Tuning a helical minibinder against a Virgibacillus ArsR family regulator

Target, an ArsR family DNA-binding transcriptional regulator: MFIYLSVDLIKYIIYYVSNGSKVPLEGGDFNITMVSKDIFHALSEPNRRYILEILASQEQLTATDIYDRFNISPPAISQHLKILREANLVRMEKKAQQRIYQLNPDAIIELEEWANHITQLWTQRFDALDKVLEAEMKKNKEGKADQYDEPE

Starting binder, 65 residues: LRRVRRRHRRLRRRFERAVRRGRRALERAHRSGDYLEIFRTTIAILANAYAVNIEFTEILIELAQ

Structure prediction before any mutation:
């Protein structure tokens, strides 16, 4: 099963990381920017996201296994793998003249923590809009009552 | 204003269902040490946040009119 990420999703994440640091955190102890900007930049390109998805499904793959999944050149895929390594999203190990890649668990946990924080922020936004709509509904109801009464 | 509140309530329910599904999947993956499933679930959560952001913004625009 493939998770499709659009260009707009990645732009939103990059914008949110760059500007969402203004979101108030309780006590200031949890920093939404704990997730490296390199992780979000690495996720901004669709071939890199697909590499991560096949590594998520296969535990580990050789560089050749990865090349065979794409129509673009092996040097281009190797550059994507380098960017993913530098973002700490994948590990590489050399065995018997093969390069073996796998997801890095530490980066996966960091990304999970960030995603959980995003859901908490959305809960807060839904609560805030609920309050606005409730207040506006009361105002309209009171306004209709005033409408039927004569002016003061 | 009733249409806007109805749309908002529907969006909130969809969001909350997705959060519950994601949390249960994460709990299962952590119990089994399945980092691949943790990653896949995390990406699904982020995709949902994007979809929610688009529709939430549309609701705010409609409310402002």
């Amino acid at each position: 099963m493939f998770i499709y990420l659009s260009v707009d999703l990645i732009k939103y994440i990059i914008y949110y990381v760059s500007n969402g640091s203004k979101v108030p955190l309780e006590g200031g102890d949890f920093n939404i920017t704990m997730v490296s900007k390199d992780i979000f930049h690495a996720l901004s390109e669709p071939n890199r996201r697909y590499i991560l998805e096949i590594l998520a499904s296969q535990e580990q793959l050789t560089a050749t296994d990865i090349y065979d999944r794409f129509n673009i050149s092996p040097p281009a895929i190797s550059q994507h793998l380098k960017i993913l390594r530098e973002a700490n999203l994948v590990r590489m190990e050399k065995k018997a003249q093969q390069r073996i890649y796998q997801l890095n668990p530490d980066a996966i946990i960091e990304l999970e923590e960030w995603a959980n924080h995003i859901t908490q922020l959305w809960t807060q936004r839904f609560d805030a809009l609920d309050k606005v709509l409730e207040a506006e509904m009361k105002k309209n109801k009171e306004g209709k009552a005033d409408q039927y009464d004569e002016p003061e | 204003l009733r249409r806007v509140r109805r749309r908002h309530r529907r969006l909130r329910r969809r969001f909350e269902r997705a959060v519950r599904r994601g949390r249960r999947a994460l709990e299962r993956a952590h119990r089994s040490g399945d980092y691949l499933e943790i990653f896949r679930t995390t990406i699904a959560i982020l995709a949902n946040a994007y979809a929610v952001n688009i529709e939430f913004t549309e609701i705010l625009i409609e409310l402002a009119q």

The site is mostly helical. The binder's two helices lie along target residues P105 to N140, a stretch rich in hydrophobic side chains, and also reach the target's L9 and L52. All structures and binding effects here are model predictions, so experiments might show something different. Each round is compared with the reference, the best design so far, initially the starting binder.

Round 1 changes Y to L at position 35 and L to A at 60. Binder Y35 rests on target P105 and I109, and L60 on target L129. If we introduce these substitutions, we see steady predicted binding, so the reference stays. L35 finds target L103, P105 and I108, while A60 loses contact. The first swap may just trade one hydrophobic patch for another.

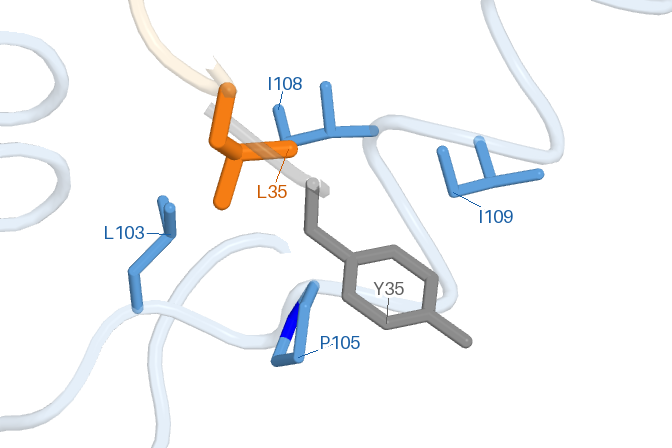
Y to L at 35 near target L103, P105, I108 and I109, with the old side chain gray, the new orange and target residues blue. These views use one predicted model apiece and draw its polar contacts as dashes; the text follows the consensus of the predictions, so the two can differ.

Round 2 changes R to H at 12 and F to D at 39. Binder R12 lies against target F126 and forms salt bridges with D127 and D130, while F39 sits among target L52, I108 and L111. With this pair, the binder is predicted to bind far less tightly, and both are dropped. No reliable pose emerges, but burying a carboxylate among hydrophobic residues and losing salt bridges could each be costly.

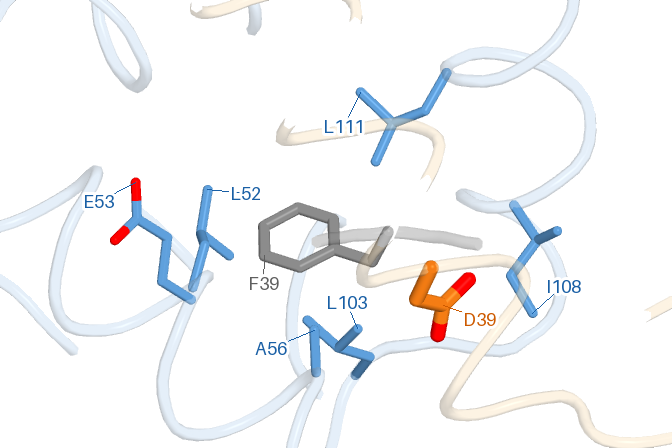
F to D at 39 near target L52, I108 and L111.

Round 3 changes R to Y at 5, T to L at 42 and N to K at 53. These touch target L133/M137, L111/E112 and Y12/W122, respectively. Here's the takeaway: predicted binding deteriorates, so none is kept. Y5 and L42 retain their partners, K53 trades target Y12 for F40, and the binder shifts. That shift may matter, but its cause is unclear.

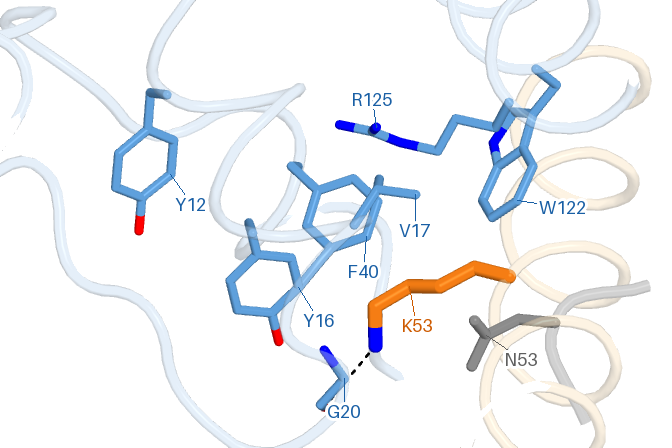
N to K at 53 near target Y12, F40 and W122.

Round 4 changes I to M at 43, Y to A at 50 and I to E at 61. Binder I43 touches target L5, Y50 contacts target L9 and hydrogen-bonds to D8, and I61 has no lasting partner. Introducing these gives tighter predicted binding, and this becomes the reference. M43 only grazes target L43, R49 and L111, and neither A50 nor E61 holds a contact. Removing a bulky tyrosine might ease the fit, but the contacts don't explain the gain.

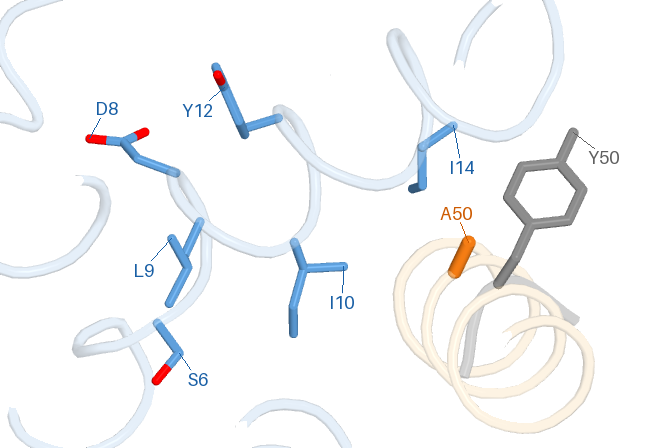
Y to A at 50 near target D8 and L9.

Round 5 changes A to M at 49 and L to M at 60. Binder A49 brushes target I118 and W122, and L60 meets target L129. With these, the modelled binder holds on about as tightly, and the reference stands. M49 settles against target I118, T119 and W122, and M60 keeps L129. There seems to be room at 49, though filling it brings no net gain here.

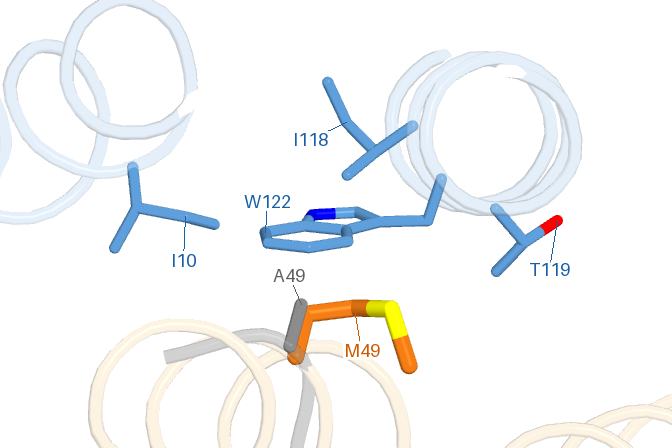
A to M at 49 near target I118, T119 and W122.

Round 6 changes Y to N at 35 and N to F at 53, residues that touch target P105/I109 and W122, respectively. The takeaway is that predicted binding holds steady, so neither is adopted. N35 barely reaches target A56, while F53 adds target Y12 and Y16. Either the loss and gain cancel, or neither matters much.

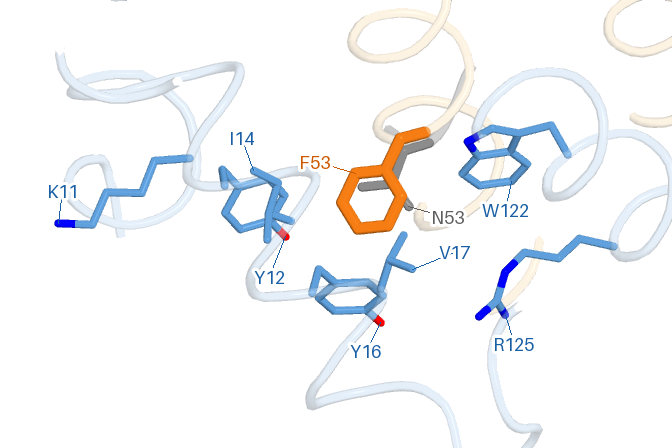
N to F at 53 near target Y12, Y16 and W122.

Round 7 changes Y to V at 35, N to K at 53 and F to W at 56. The first two start with those same partners, and binder F56 nestles among target W122, R125, F126 and L129. If we introduce all three, computed binding stays level and the reference is unchanged. V35 skims target L103, K53 keeps W122, and W56 retains all the phenylalanine's partners, suggesting that another large aromatic fits.

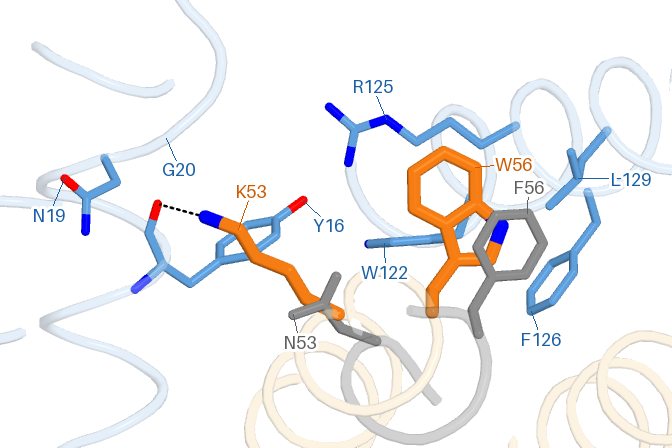
F to W at 56 and N to K at 53 near target W122, R125, F126 and L129.

Round 8 changes L to F at 1, A to H at 50 and L to V at 60. Binder L1 touches target E136 and M137, A50 has no regular partner, and L60 meets target L129. With these, the binder is expected to bind about as tightly, so none carries forward. F1 adds target L133, H50 reaches L9, and V60 nearly loses L129. These positions appear forgiving.

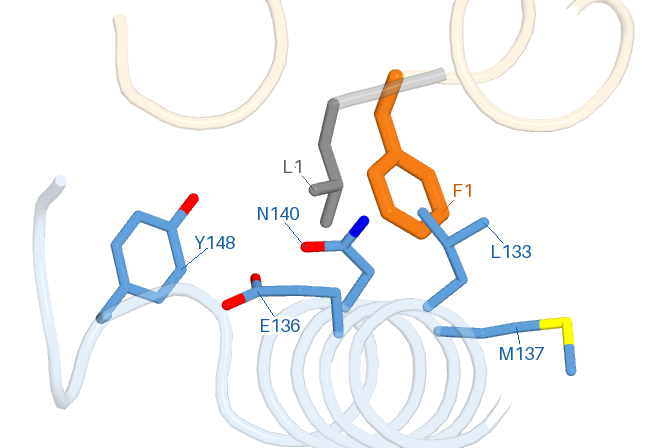
L to F at 1 near target L133, E136 and M137.

Round 9 changes I to M at 38, L to N at 46 and N to I at 53. Binder I38 contacts target I108 and E112, L46 sits among target I13, L111, W114 and A115, and N53 touches target W122. The takeaway: predicted binding deteriorates, and the set is discarded. M38 keeps target I108 and I53 keeps W122, but N46 retains only W114. A polar amide in that hydrophobic pocket is my main suspect.

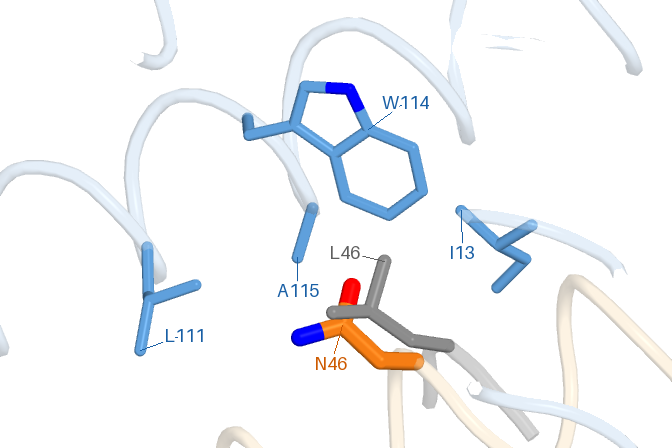
L to N at 46 near target I13, L111, W114 and A115.

Round 10 changes H to M at 8, T to W at 42 and A to I at 49. Binder H8 hydrogen-bonds to target D130 and touches F126, L129 and L133. T42 rests on target L111 and E112, and A49 brushes I118 and W122. Introducing these gives looser predicted binding, so the reference stays. M8 keeps its neighbours without the hydrogen bond, and I49 fills in against target I118, T119 and W122. W42 leaves target L111 for A115 and N116 and hydrogen-bonds to E112, while binder L26 and H30 stop packing against that glutamate. The tryptophan may be crowding them. Binder R12 also loses its bridge to target D130.

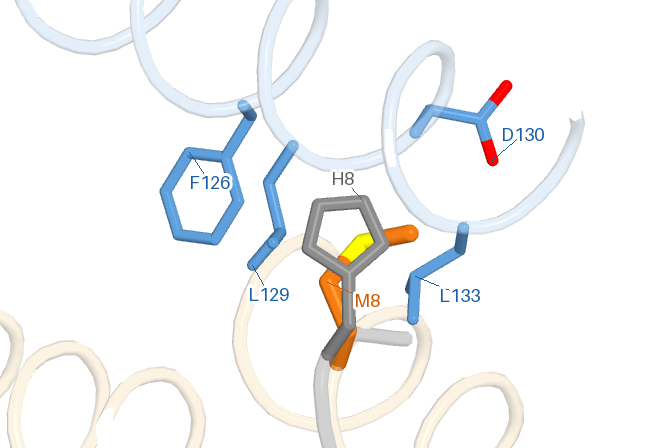
H to M at 8 near target F126, L129, D130 and L133.

Round 11 changes R to L at 5, M to I at 43 and F to I at 56. Binder R5 touches target M137, M43 grazes target L43, R49 and L111, and F56 occupies the patch from target W122 to L129. With these, the modelled binder binds less tightly, and all are dropped. L5 adds target L133 and I43 remains marginal, but I56 holds only target F126. Isoleucine probably cannot cover what an aromatic ring does.

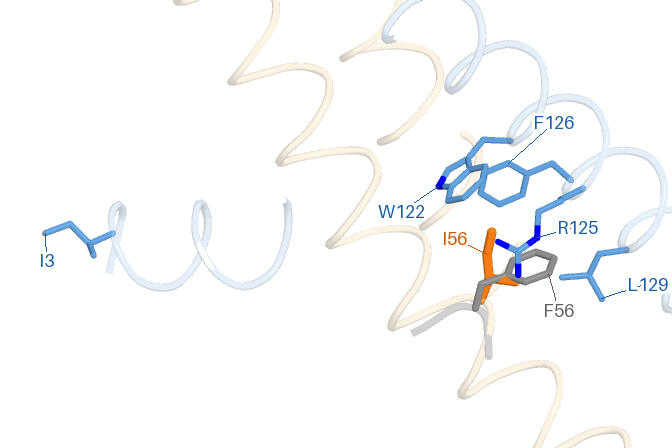
F to I at 56 near target W122, R125, F126 and L129.

Round 12 changes H to A at 8, N to A at 53 and E to M at 62. Binder H8 has its hydrogen bond to target D130, N53 touches target W122, and E62 has no stable contact. Here's the takeaway: predicted binding improves, making this the new reference. A8 only skims target F126, L129 and L133, A53 keeps W122, and M62 finds no partner. The contacts offer little explanation, although alanine's preference for helices could help.

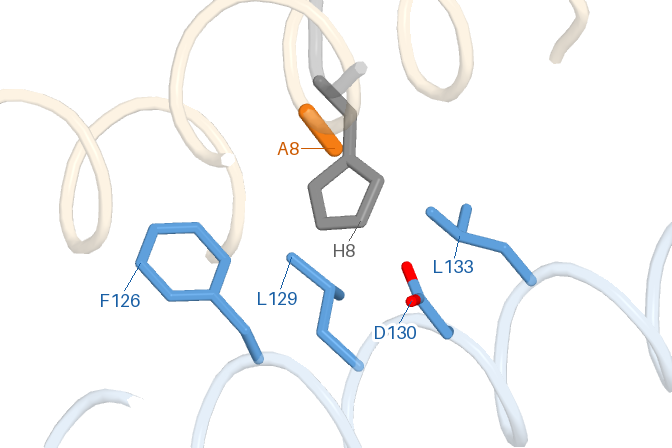
H to A at 8 near target F126, L129, D130 and L133.

Round 13 changes R to K at 12, R to M at 13 and R to S at 21. Only R12 engages the target, through salt bridges to D127 and D130, plus packing and a backbone hydrogen bond with F126. If we introduce these, we see steady predicted binding, and the reference stands. K12 loses the hydrogen bond but keeps the rest, while M13 and S21 stay off the target. Unlike histidine, lysine preserves a long, positive side chain, which is probably what counts.

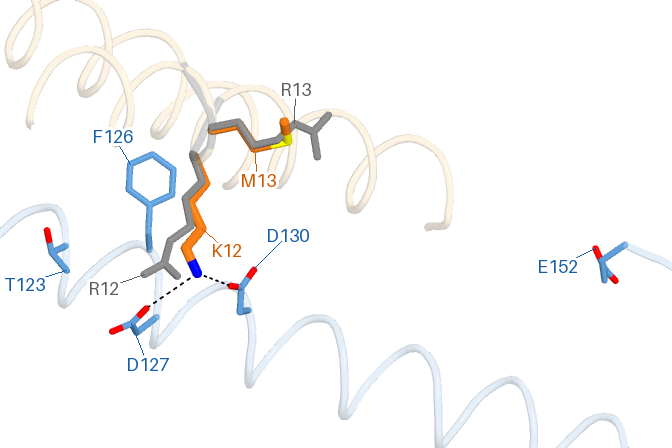
R to K at 12 and R to M at 13, with target F126, D127 and D130.

Round 14 changes I to F at 38, F to V at 39 and L to F at 46. Binder I38 touches target I108, F39 spans target L43, L52, E53, I108 and L111, and L46 contacts target L111, W114 and A115. With these, the binder is predicted to bind far less tightly, and none is kept. The pose moves: F38 adds target L111, V39 reaches only L52 and A56, and F46 keeps W114 but turns toward F40, L43 and S44. All are still hydrophobic, so shape is the likely problem.

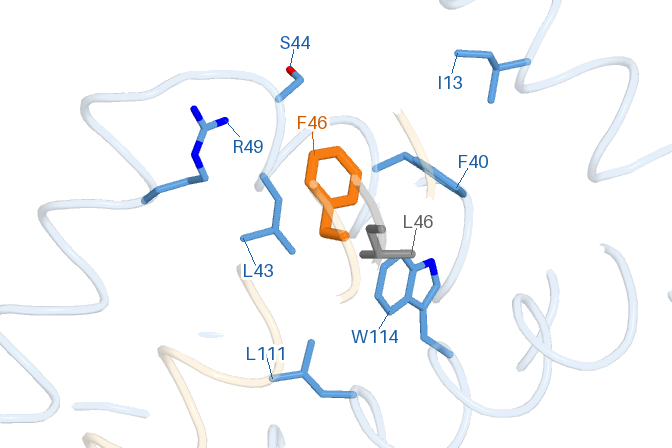
L to F at 46 near target F40, L43, S44 and W114.

Round 15 changes R to E at 2, A to L at 49 and T to S at 57. Binder R2 forms a salt bridge with target D149, A49 brushes target I118 and W122, and T57 has no steady partner. The takeaway is that predicted binding deteriorates, so the reference remains. E2 merely grazes target M137, L49 contacts I118, T119 and W122, and S57 stays unengaged. Putting a negative charge near the target's acidic tail may be responsible.

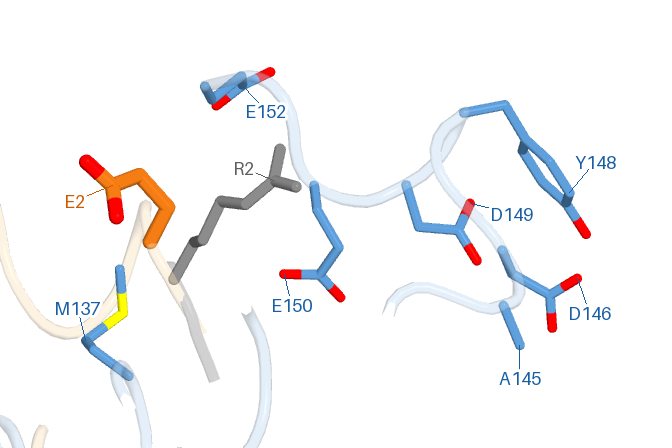
R to E at 2 near target M137, D149 and E150.

Round 16 changes L to I at 46 and A to L at 49. Binder L46 touches target L111, W114 and A115, and A49 lightly meets target I118 and W122. Introducing both gives tighter predicted binding, and both are kept. I46 trades target A115 for I13, and L49 sits firmly on I118 and W122. Since enlarging 49 has not helped in other combinations, the gain may come from I46 or from the pairing.

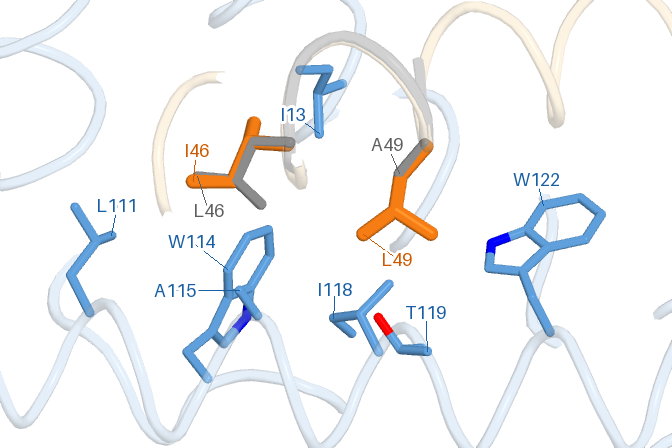
L to I at 46 and A to L at 49 near target I13, L111, W114, I118 and W122.

The best design combines rounds 4, 12 and 16, and is predicted to bind far better than the start, with a confidently modelled interface: LRRVRRRARRLRRRFERAVRRGRRALERAHRSGDYLEIFRTTMAIIANLAAVAIEFTEILEMLAQ

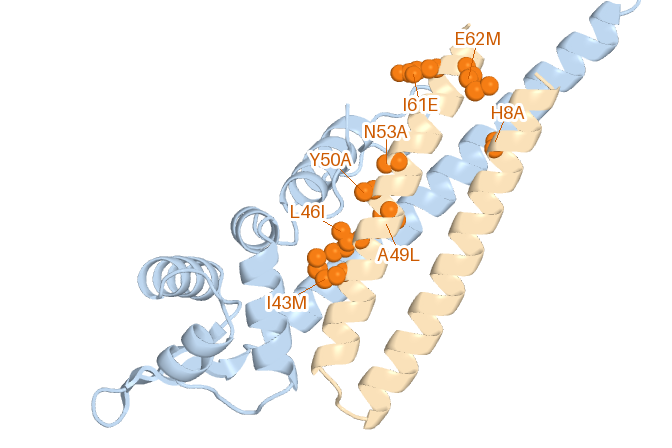
The final complex, with the target pale blue, the binder pale orange and side chains that differ from the start as orange spheres.

So what does this target want? Substitutions always came in groups, so individual preferences are inferences. The predictions favor a well-fitted hydrophobic face on the binder's second helix: phenylalanine at 39 against target L52 and I108, a branched aliphatic at 46 against target L111 and W114, and a large aromatic at 56 against target W122 and F126. Leucine at 49 works alongside isoleucine at 46. On the first helix, they favor arginine or lysine at 12 for target D127 and D130, with F15, never varied, lying on target W122 and F126.

Alanine suffices at binder positions 8, 50 and 53, and 35 and 60 tolerate variety. The predictions argue against polar or ill-fitting residues at 39 and 46, a smaller side chain at 56 and, more tentatively, extra bulk at 42 or a negative charge at 2.